Q: The target is a HEAT repeat domain-containing protein from Nostocales: MLQLAPTDSVAIVASFLFDPKEQICELAALTLGESRLEEAFDLLRNCWQQTRNVELRGTLLLAIGMLRQDKAIDYLISIVAQGKDIDAKDAIAALAIYREDRELWQRVDQASKQRANQ

The starting antibody Fv, numbered sequentially along each chain, is: VH: QVQLQQSGPGLVKPSQTLSLTCGISGDSISEGFNAWNWLRQSPSRGLEWLGRTLYSRGWKNDYAVSMKSRITINPDTSRNQFSLQLNSVTPEDTAVYYCAREAPEFISGLLVFSVVWGRGTLVTVSS VL: QSVLTQPPSASGTPGQRVTISCSGSSSNIGRNIDNWYQQVPGKPPKLLIYYKNRRSSGVSDRFSGSKSGTSASLAISGLQSEDEADYYCEADDLSDRTTVFGGGTKLTVL

Co-folded model of the target and the binder:
């Protein structure tokens, strides 16, 4: 498991979300996701909204799901319902860690059906 | 302590496929965002990066532009190793081949980066 | 041919400071010259500097890296006979996610 240092290092790790090397960006994203720190959601979401790198976007959504925060889960479900096809696929994959949560997975299924009827 | 053990034939005939394997001890090939690289070195061409594989939501490969048409790098998680296949070799592919592990980590918010190299395998391409 | 240009050789006497340059032919490569390797004959390369100016674990503070524009430099202060080796810079090409090395610099300690 990746381990994050004290809270004041969150900004330092987040600065690597914009590193030129994709490997480092993805490592920073997962480190923030595993930290489960409250401030990590906005950092990950802002990076996701700015980057055009398809692989990094998928890893950012995975990291958002790892936070285990209601706002992160709500954000991912909104992407399943109304996002671009590739983003919705990645958001479903990011929510997969919750598939044993029946109430949450019903929401994911409903968002997927809403997408298909649009 | 991570160690890399290379294996494969030292002599390959022109037009055949060069095959090398890099075994990993002290780490798992599918854990973290470590990059698993193949490189080679010859007096005429110096040190060349050939390609890499890494695991991030799935396996991802990057190859040198000059090699893309001939190269394949395959991870093998069950044996904890990764391989190099270079098709249609010529004498210009004669070199010492290296595998290398690039390992970035965040430690207390600081990025720490390490590289572990295999010992190298001389491969001669000759009739 | 290398797209990272290094002098083919460099030299100094014990105790001196030596610098080795590395320049990229384009901004895609030159801005991302991040790593320096030392190679003693008969052994694989060893990472000295990463991320432009950070020393790898166990590397003496006599080694320092710097970067300006599309060029980078490795400096070795207090030169010692065991510093005699080949030195390579390395950069990523962000446009195609590939990695390139410089041609290497052979350092001789006189």
């Amino acid at each position: 498991m990746l381990q994050l240092a004290p809270t004041d290092s969150v900004a330092i790790v987040a600065s690597f979300l914009f590193d030129p090397k994709e490997q480092i960006c993805e490592l920073a994203a997962l480190t923030l996701g595993e930290s489960r720190l409250e401030e990590a959601f906005d950092l990950l979401r802002n990076c996701w909204q700015q980057t055009r790198n398809v692989e990094l976007r998928g890893t950012l959504l995975l990291a958002i799901g790892m936070l285990r925060q209601d706002k992160a889960i709500d954000y991912l479900i909104s992407i399943v319902a109304q996002g671009k096809d590739i983003d919705a696929k990645d958001a479903i994959a990011a929510l997969a860690i919750y598939r044993e949560d029946r109430e949450l997975w019903q929401r994911v299924d409903q968002a997927s059906k809403q997408r298909a009827n649009q | 302590q991570v160690q890399l053990q290379q294996s494969g034939p030292g002599l390959v005939k022109p037009s055949q496929t060069l095959s090398l394997t890099c075994g990993i001890s002290g780490d798992s090939i599918s854990e973290g965002f470590n990059a698993w690289n193949w490189l080679r070195q010859s007096p005429s061409r110096g040190l060349e990066w050939l390609g890499r594989t890494l695991y991030s939501r799935g396996w991802k490969n990057d190859y040198a532009v000059s090699m893309k048409s001939r190269i394949t790098i395959n991870p093998d998680t069950s044996r904890n190793q990764f391989s190099l296949q270079l098709n249609s070799v010529t004498p210009e592919d004669t070199a010492v081949y290296y595998c290398a592990r690039e390992a970035p980590e965040f430690i207390s918010g600081l990025l720490v980066f390490s590289v572990v190299w295999g010992r190298g395998t001389l491969v001669t391409v000759s009739s | 041919q290398s797209v990272l240009t290094q002098p083919p050789s460099a030299s100094g006497t014990p105790g001196q400071r030596v610098t080795i340059s590395c320049s990229g032919s384009s901004s895609n490569i030159g801005r991302n010259i991040d790593n320096w390797y030392q190679q003693v004959p008969g052994k694989p390369p060893k990472l000295l500097i990463y991320y432009k100016n950070r020393r790898s674990s166990g590397v003496s503070d006599r080694f320092s890296g710097s970067k300006s524009g599309t060029s980078a430099s490795l400096a070795i202060s207090g030169l010692q006979s065991e510093d005699e080796a080949d030195y390579y810079c390395e950069a990523d090409d962000l446009s195609d996610r590939t990695t390139v090395f410089g041609g290497g610099t052979k350092l001789t300690v006189l």

A: Every structure and effect on binding here comes from a model's predictions, not from measurement.

Q: The first step changes VH Gly109 to Ser and VH Leu111 to Ile, both in CDR-H3. What happens?

A: The pair is predicted to be neutral, so the starting design remains the parent. Ser109 rests against target Ser9 and Ile12, which glycine only grazes. Ile111 covers target Phe16 and Ile24 just as the similarly hydrophobic leucine does.

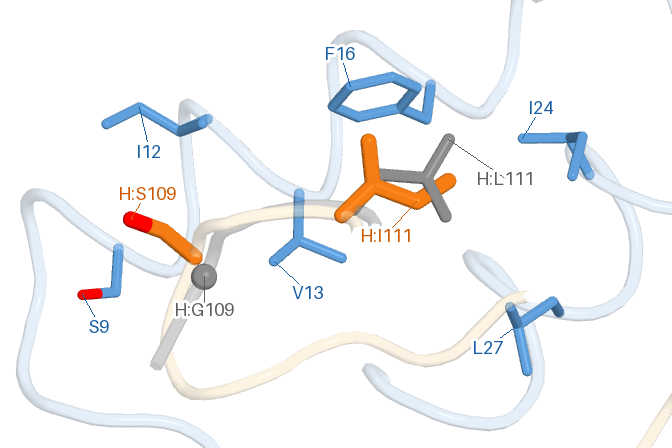
VH Gly109 to Ser and Leu111 to Ile, with old side chains in gray, new ones in orange, and target residues including Ser9, Ile12, Phe16 and Ile24 in blue. The close-ups each come from a single predicted structure, whose polar contacts are dashed; the text goes by what most predictions agree on, which may be fewer bonds.

Q: What about VL Ile33 to Lys in CDR-L1, with VL Leu94 to Ile in CDR-L3?

A: The score is about level, and the parent stays. Position 33 goes from no stable contact to brushing target Asp19, while position 94 eases away from target Pro20. VH Arg57 also settles against target Thr59.

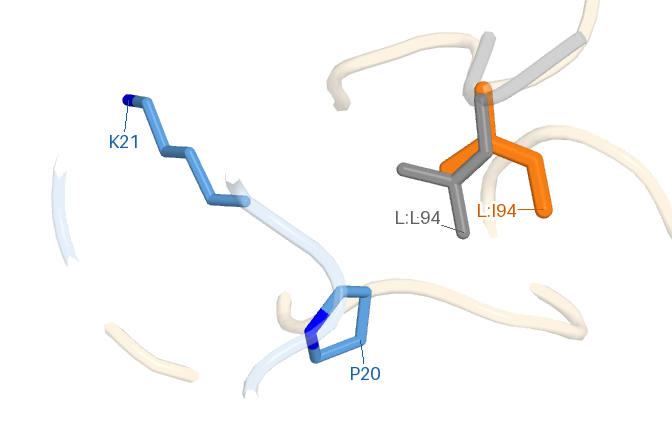
VL Leu94 to Ile beside target Pro20 and Lys21.

Q: And VH Ser108 to Asp with VH Gly109 to Arg, in CDR-H3?

A: This is predicted to be deleterious and is dropped. Position 108 trades a faint contact with target Ser9 for one with Leu2, and Arg109 lies against Ser9. Neither new charge finds a salt bridge, and VH Arg57 loses its hydrogen bond to target Thr59. Either could contribute.

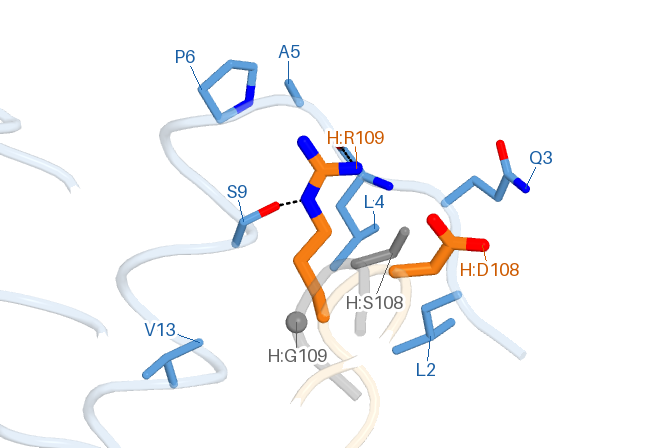
VH Ser108 to Asp and Gly109 to Arg near target Leu2, Ser9 and Val13.

Q: How does VH Glu105 to Ser in CDR-H3 fare with VL Asp92 to Glu in CDR-L3?

A: It is superior by the score, and both edits enter the parent. Position 105 skims target Leu27 either way. Glu92 still lies against target Lys21, though here without aspartate's salt bridge, and VL Leu94 gains contact with that lysine. These contacts do not readily explain the gain.

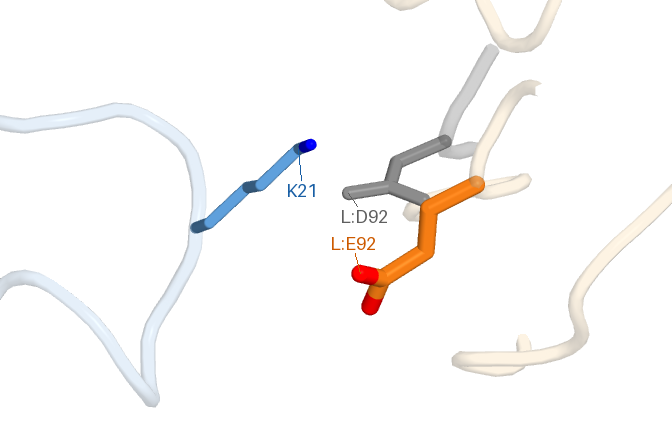
VL Asp92 to Glu beside target Lys21.

Q: What follows from VH Gly32 to Arg in CDR-H1 and VH Pro104 to Tyr in CDR-H3?

A: The prediction is beneficial, so both carry forward. Arg32 reaches target Leu30, where glycine has no lasting contact. Tyr104 keeps proline's contacts with target Gln23 and Ile24 but leaves Leu27, and VL Tyr51 picks up Ile24. The larger side chains may bury enough surface to offset the polar links lost from VH Ser56, Arg57 and Lys60 to target Glu26, Thr59 and Glu55, respectively.

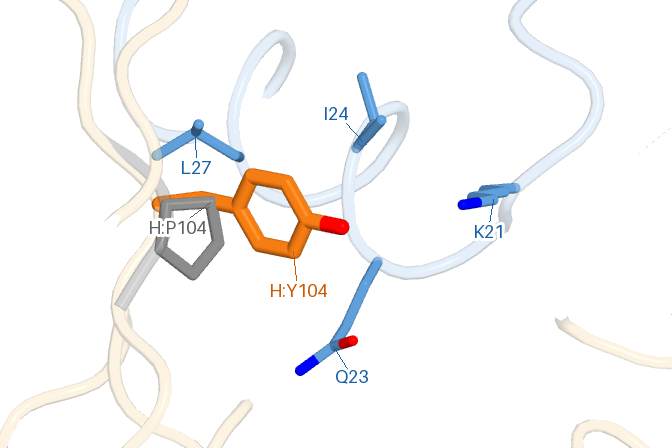
VH Pro104 to Tyr among target Lys21, Gln23, Ile24 and Leu27.

Q: Suppose we change VH Tyr104 to His and, in CDR-L1, VL Asp34 to Ala?

A: That variant is inferior by the score and is set aside. His104 holds target Ile24 but loses Gln23, while alanine cannot replace aspartate's salt bridge to target Lys21. VL Tyr51 also slips off Ile24. The cost could come from either edit.

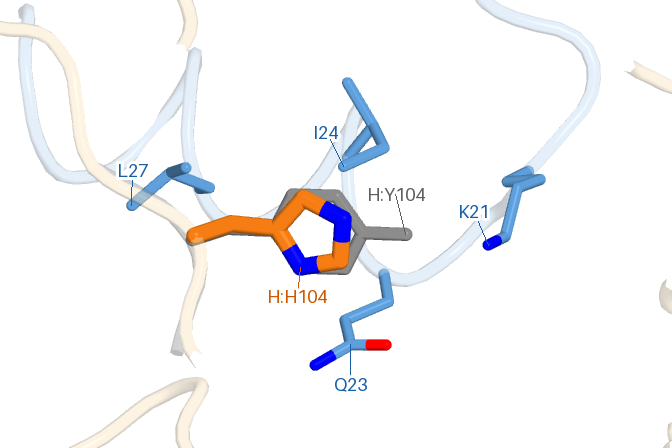
VH Tyr104 to His with target Lys21, Gln23, Ile24 and Leu27.

Q: And VH Tyr104 to Thr with VL Asp34 to Trp?

A: This too is predicted to be deleterious, leaving the parent in place. Thr104 touches target Ile24 and Leu27 instead of Gln23 and Ile24. Trp34, despite its bulk, makes no stable contact in place of the Lys21 salt bridge, and VL Tyr51 loses target Phe16.

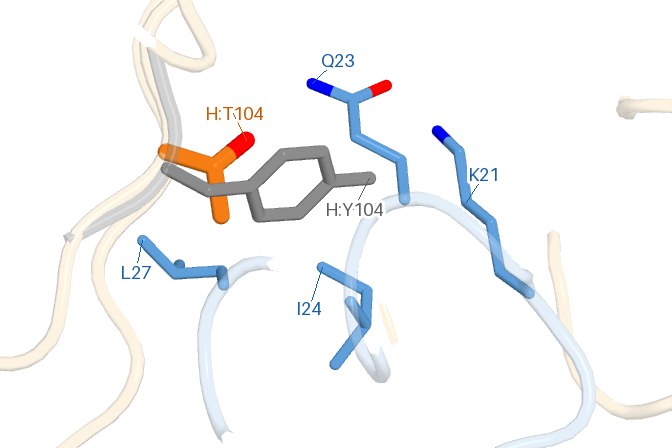
VH Tyr104 to Thr with target Lys21, Gln23, Ile24 and Leu27.

Q: What of VH Phe33 to Glu in CDR-H1, plus VH Lys60 to Tyr in CDR-H2?

A: It is far inferior by the score and is discarded. In the parent, Phe33 covers target Leu27 and Leu30, and Lys60 pairs with target Glu22 and Glu26. The variant cannot be placed reliably, so its contacts are unknown. Plausibly, a carboxylate suits the leucines poorly, and removing a positive charge beside the glutamates adds to the cost.

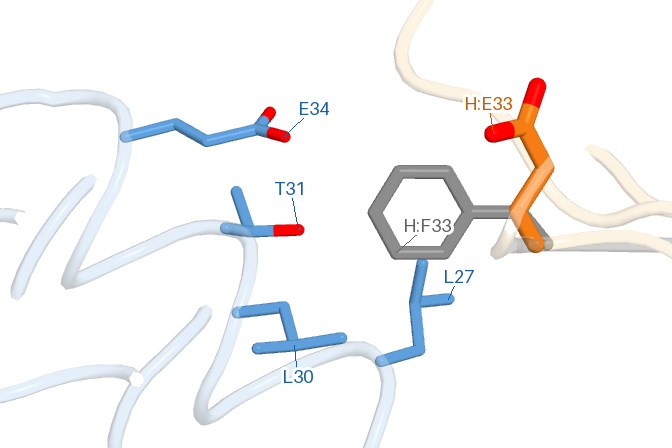
VH Phe33 to Glu, overlaid on the parent's pose, near target Leu27, Leu30, Thr31 and Glu34.

Q: How about VH Phe33 to Trp with VH Phe106 to Tyr in CDR-H3?

A: Together they are predicted to be neutral, and neither is kept. Trp33 shifts from the target leucines to Glu22, Gln23 and Glu26, with a backbone hydrogen bond to Gln23. Tyr106 retains target Val13, Phe16, Leu27, Ala28 and Thr31 and adds a hydrogen bond to the Ile24 backbone. New links from VH Lys60 to target Glu55 and VH Ser108 to target Ser9 may balance the loss of VL Asp34's salt bridge.

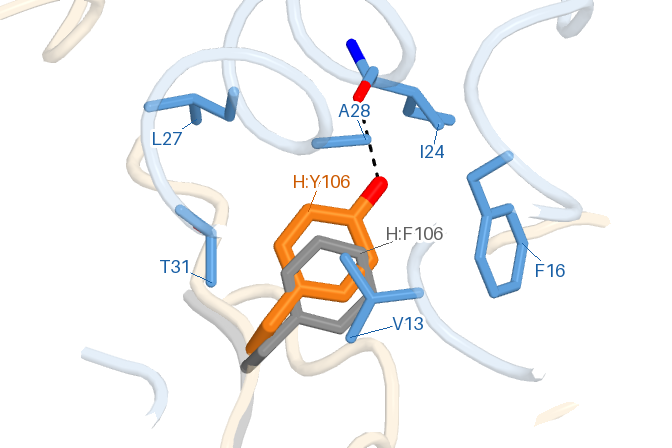
VH Phe106 to Tyr among target Val13, Phe16, Ile24, Leu27, Ala28 and Thr31.

Q: What do VH Ala35 to Asp in CDR-H1 and VL Asn32 to Met in CDR-L1 do?

A: They give a design superior by the score, which becomes the parent. Asp35 hydrogen-bonds to target Gln23, which alanine hardly reaches. Where asparagine only brushes target Pro20, the flexible, nonpolar Met32 lies along Pro20 and Lys21. VH Arg32 also gains a salt bridge to target Glu26 and a hydrogen bond to Thr59, and VH Phe33 meets Gln23, although VH Lys60 releases target Glu22. Either edit, or both, may be responsible.

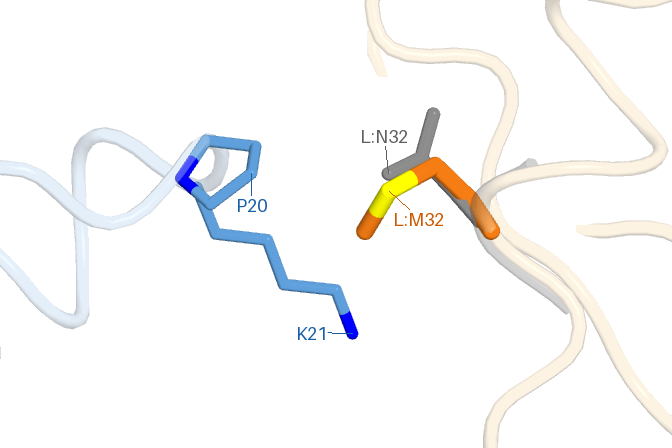
VL Asn32 to Met beside target Pro20 and Lys21.

Q: And VH Gly58 to Tyr in CDR-H2, with VL Leu94 to Ala?

A: The predicted effect is deleterious, so the parent stands. Tyr58 adds packing and a hydrogen bond at target Glu55, where glycine offers nothing steady, but the short Ala94 gives up target Pro20 and Lys21. Despite some gains elsewhere, VH Arg32 and Phe33 also lose their newly formed contacts.

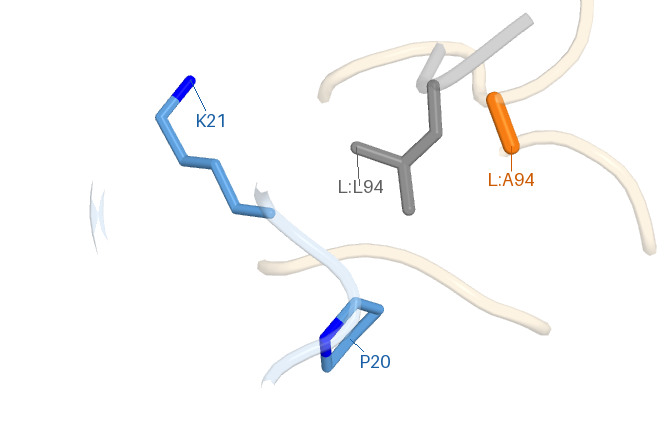
VL Leu94 to Ala beside target Pro20 and Lys21.

Q: What about VH Ser108 to Gln with VL Arg31 to Lys in CDR-L1?

A: By the score, little changes, and the edits are left behind. Gln108 skims target Met1, Leu4 and Ser9, much as serine skims Gln3 and Ser9. Neither residue at VL position 31 engages the target steadily, so both sites appear peripheral.

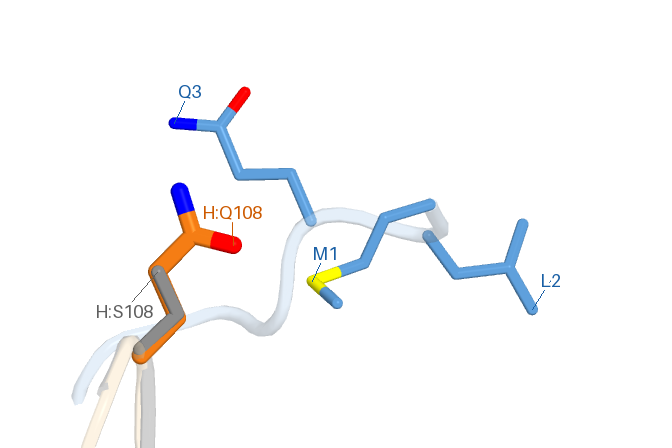
VH Ser108 to Gln near target Met1, Leu2 and Gln3.

Q: How does VH Leu54 to Arg in CDR-H2 do alongside VL Asp34 to Val?

A: The pair is predicted to be strongly deleterious and is rejected. Arg54 replaces a faint contact at target Gln23 with a salt bridge to Glu26, but VH Arg32 loses Glu26 and Thr59, suggesting that the arginines compete. Val34 forfeits the salt bridge to target Lys21, and VH Phe33 leaves Gln23.

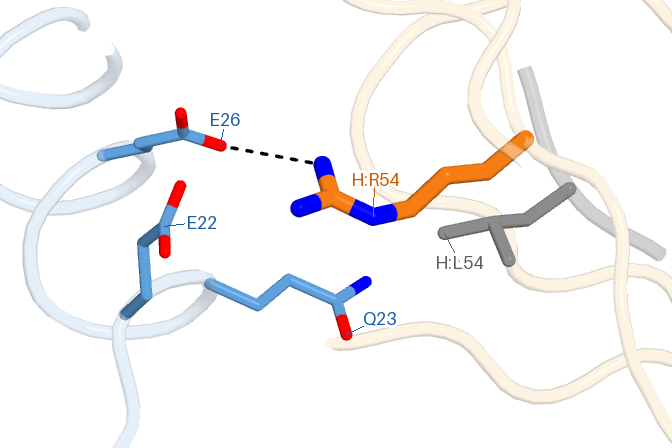
VH Leu54 to Arg near target Glu22, Gln23 and Glu26.

Q: And VH Gly58 to Tyr combined with VL Asp34 to Val?

A: The result is far inferior by the score, and the parent is retained. Tyr58 again bonds to target Glu55, while Val34 again loses target Lys21. VL Leu94 also leaves that lysine, and VH Arg52 now sits close to it, possibly repelling it. VH Arg32 loses target Thr59, and VL Tyr51 loses target Ile24.

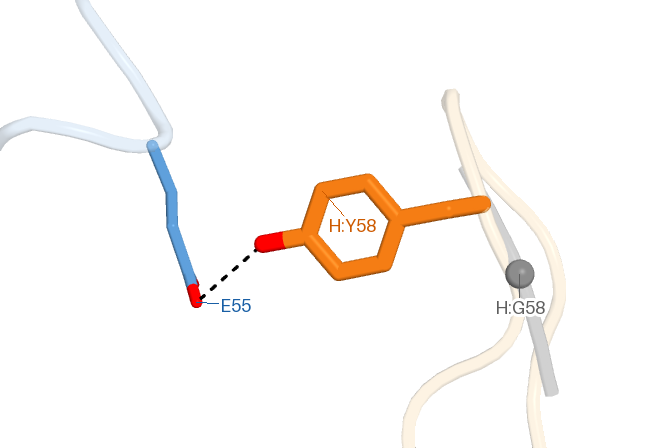
VH Gly58 to Tyr beside target Glu55.

Q: Which design comes out best overall?

A: The parent formed in the tenth step, which is far superior to the start by the score and has a confidently predicted interface. It carries VH Gly32 to Arg, Ala35 to Asp, Pro104 to Tyr and Glu105 to Ser, plus VL Asn32 to Met and Asp92 to Glu.

Its sequence is: VH: QVQLQQSGPGLVKPSQTLSLTCGISGDSISERFNDWNWLRQSPSRGLEWLGRTLYSRGWKNDYAVSMKSRITINPDTSRNQFSLQLNSVTPEDTAVYYCAREAYSFISGLLVFSVVWGRGTLVTVSS VL: QSVLTQPPSASGTPGQRVTISCSGSSSNIGRMIDNWYQQVPGKPPKLLIYYKNRRSSGVSDRFSGSKSGTSASLAISGLQSEDEADYYCEAEDLSDRTTVFGGGTKLTVL

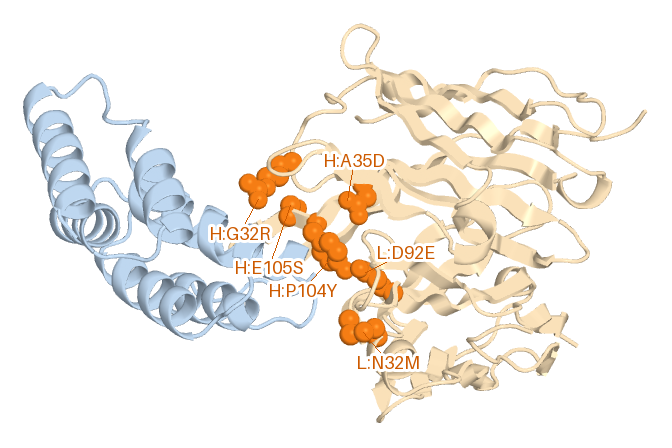
The whole final complex, with the target in pale blue, the binder in pale orange and side chains that differ from the start as orange spheres.

Q: What does this target want from a binder?

A: The predictions favor aromatic or aliphatic cover for its hydrophobic helical surface. VH Phe106 spans target Val13, Phe16, Leu27, Ala28 and Thr31, and VH Phe33 covers Leu27 and Leu30. VH Tyr104, VH Leu111 and VL Tyr51 gather around target Ile24. Similar side chains appear tolerated at VH positions 33, 106 and 111.

Around target Lys21, they favor the acidic VL Asp34 and Glu92, both salt-bridged to it in the final model, with the nonpolar VL Met32 and Leu94 against Pro20 and Lys21. VH Asp35 supplies a hydrogen bond to target Gln23, while the basic VH Arg32, Arg57 and Lys60 meet target Glu26, Asp90 and Glu55, respectively.

They disfavor every variant that replaces VL Asp34, as well as those with an acid at VH position 33, charges at VH positions 108 and 109, or VH Arg54 or Tyr58, whose new contacts come with losses elsewhere. Because the edits come in pairs, these preferences for single positions remain inferences.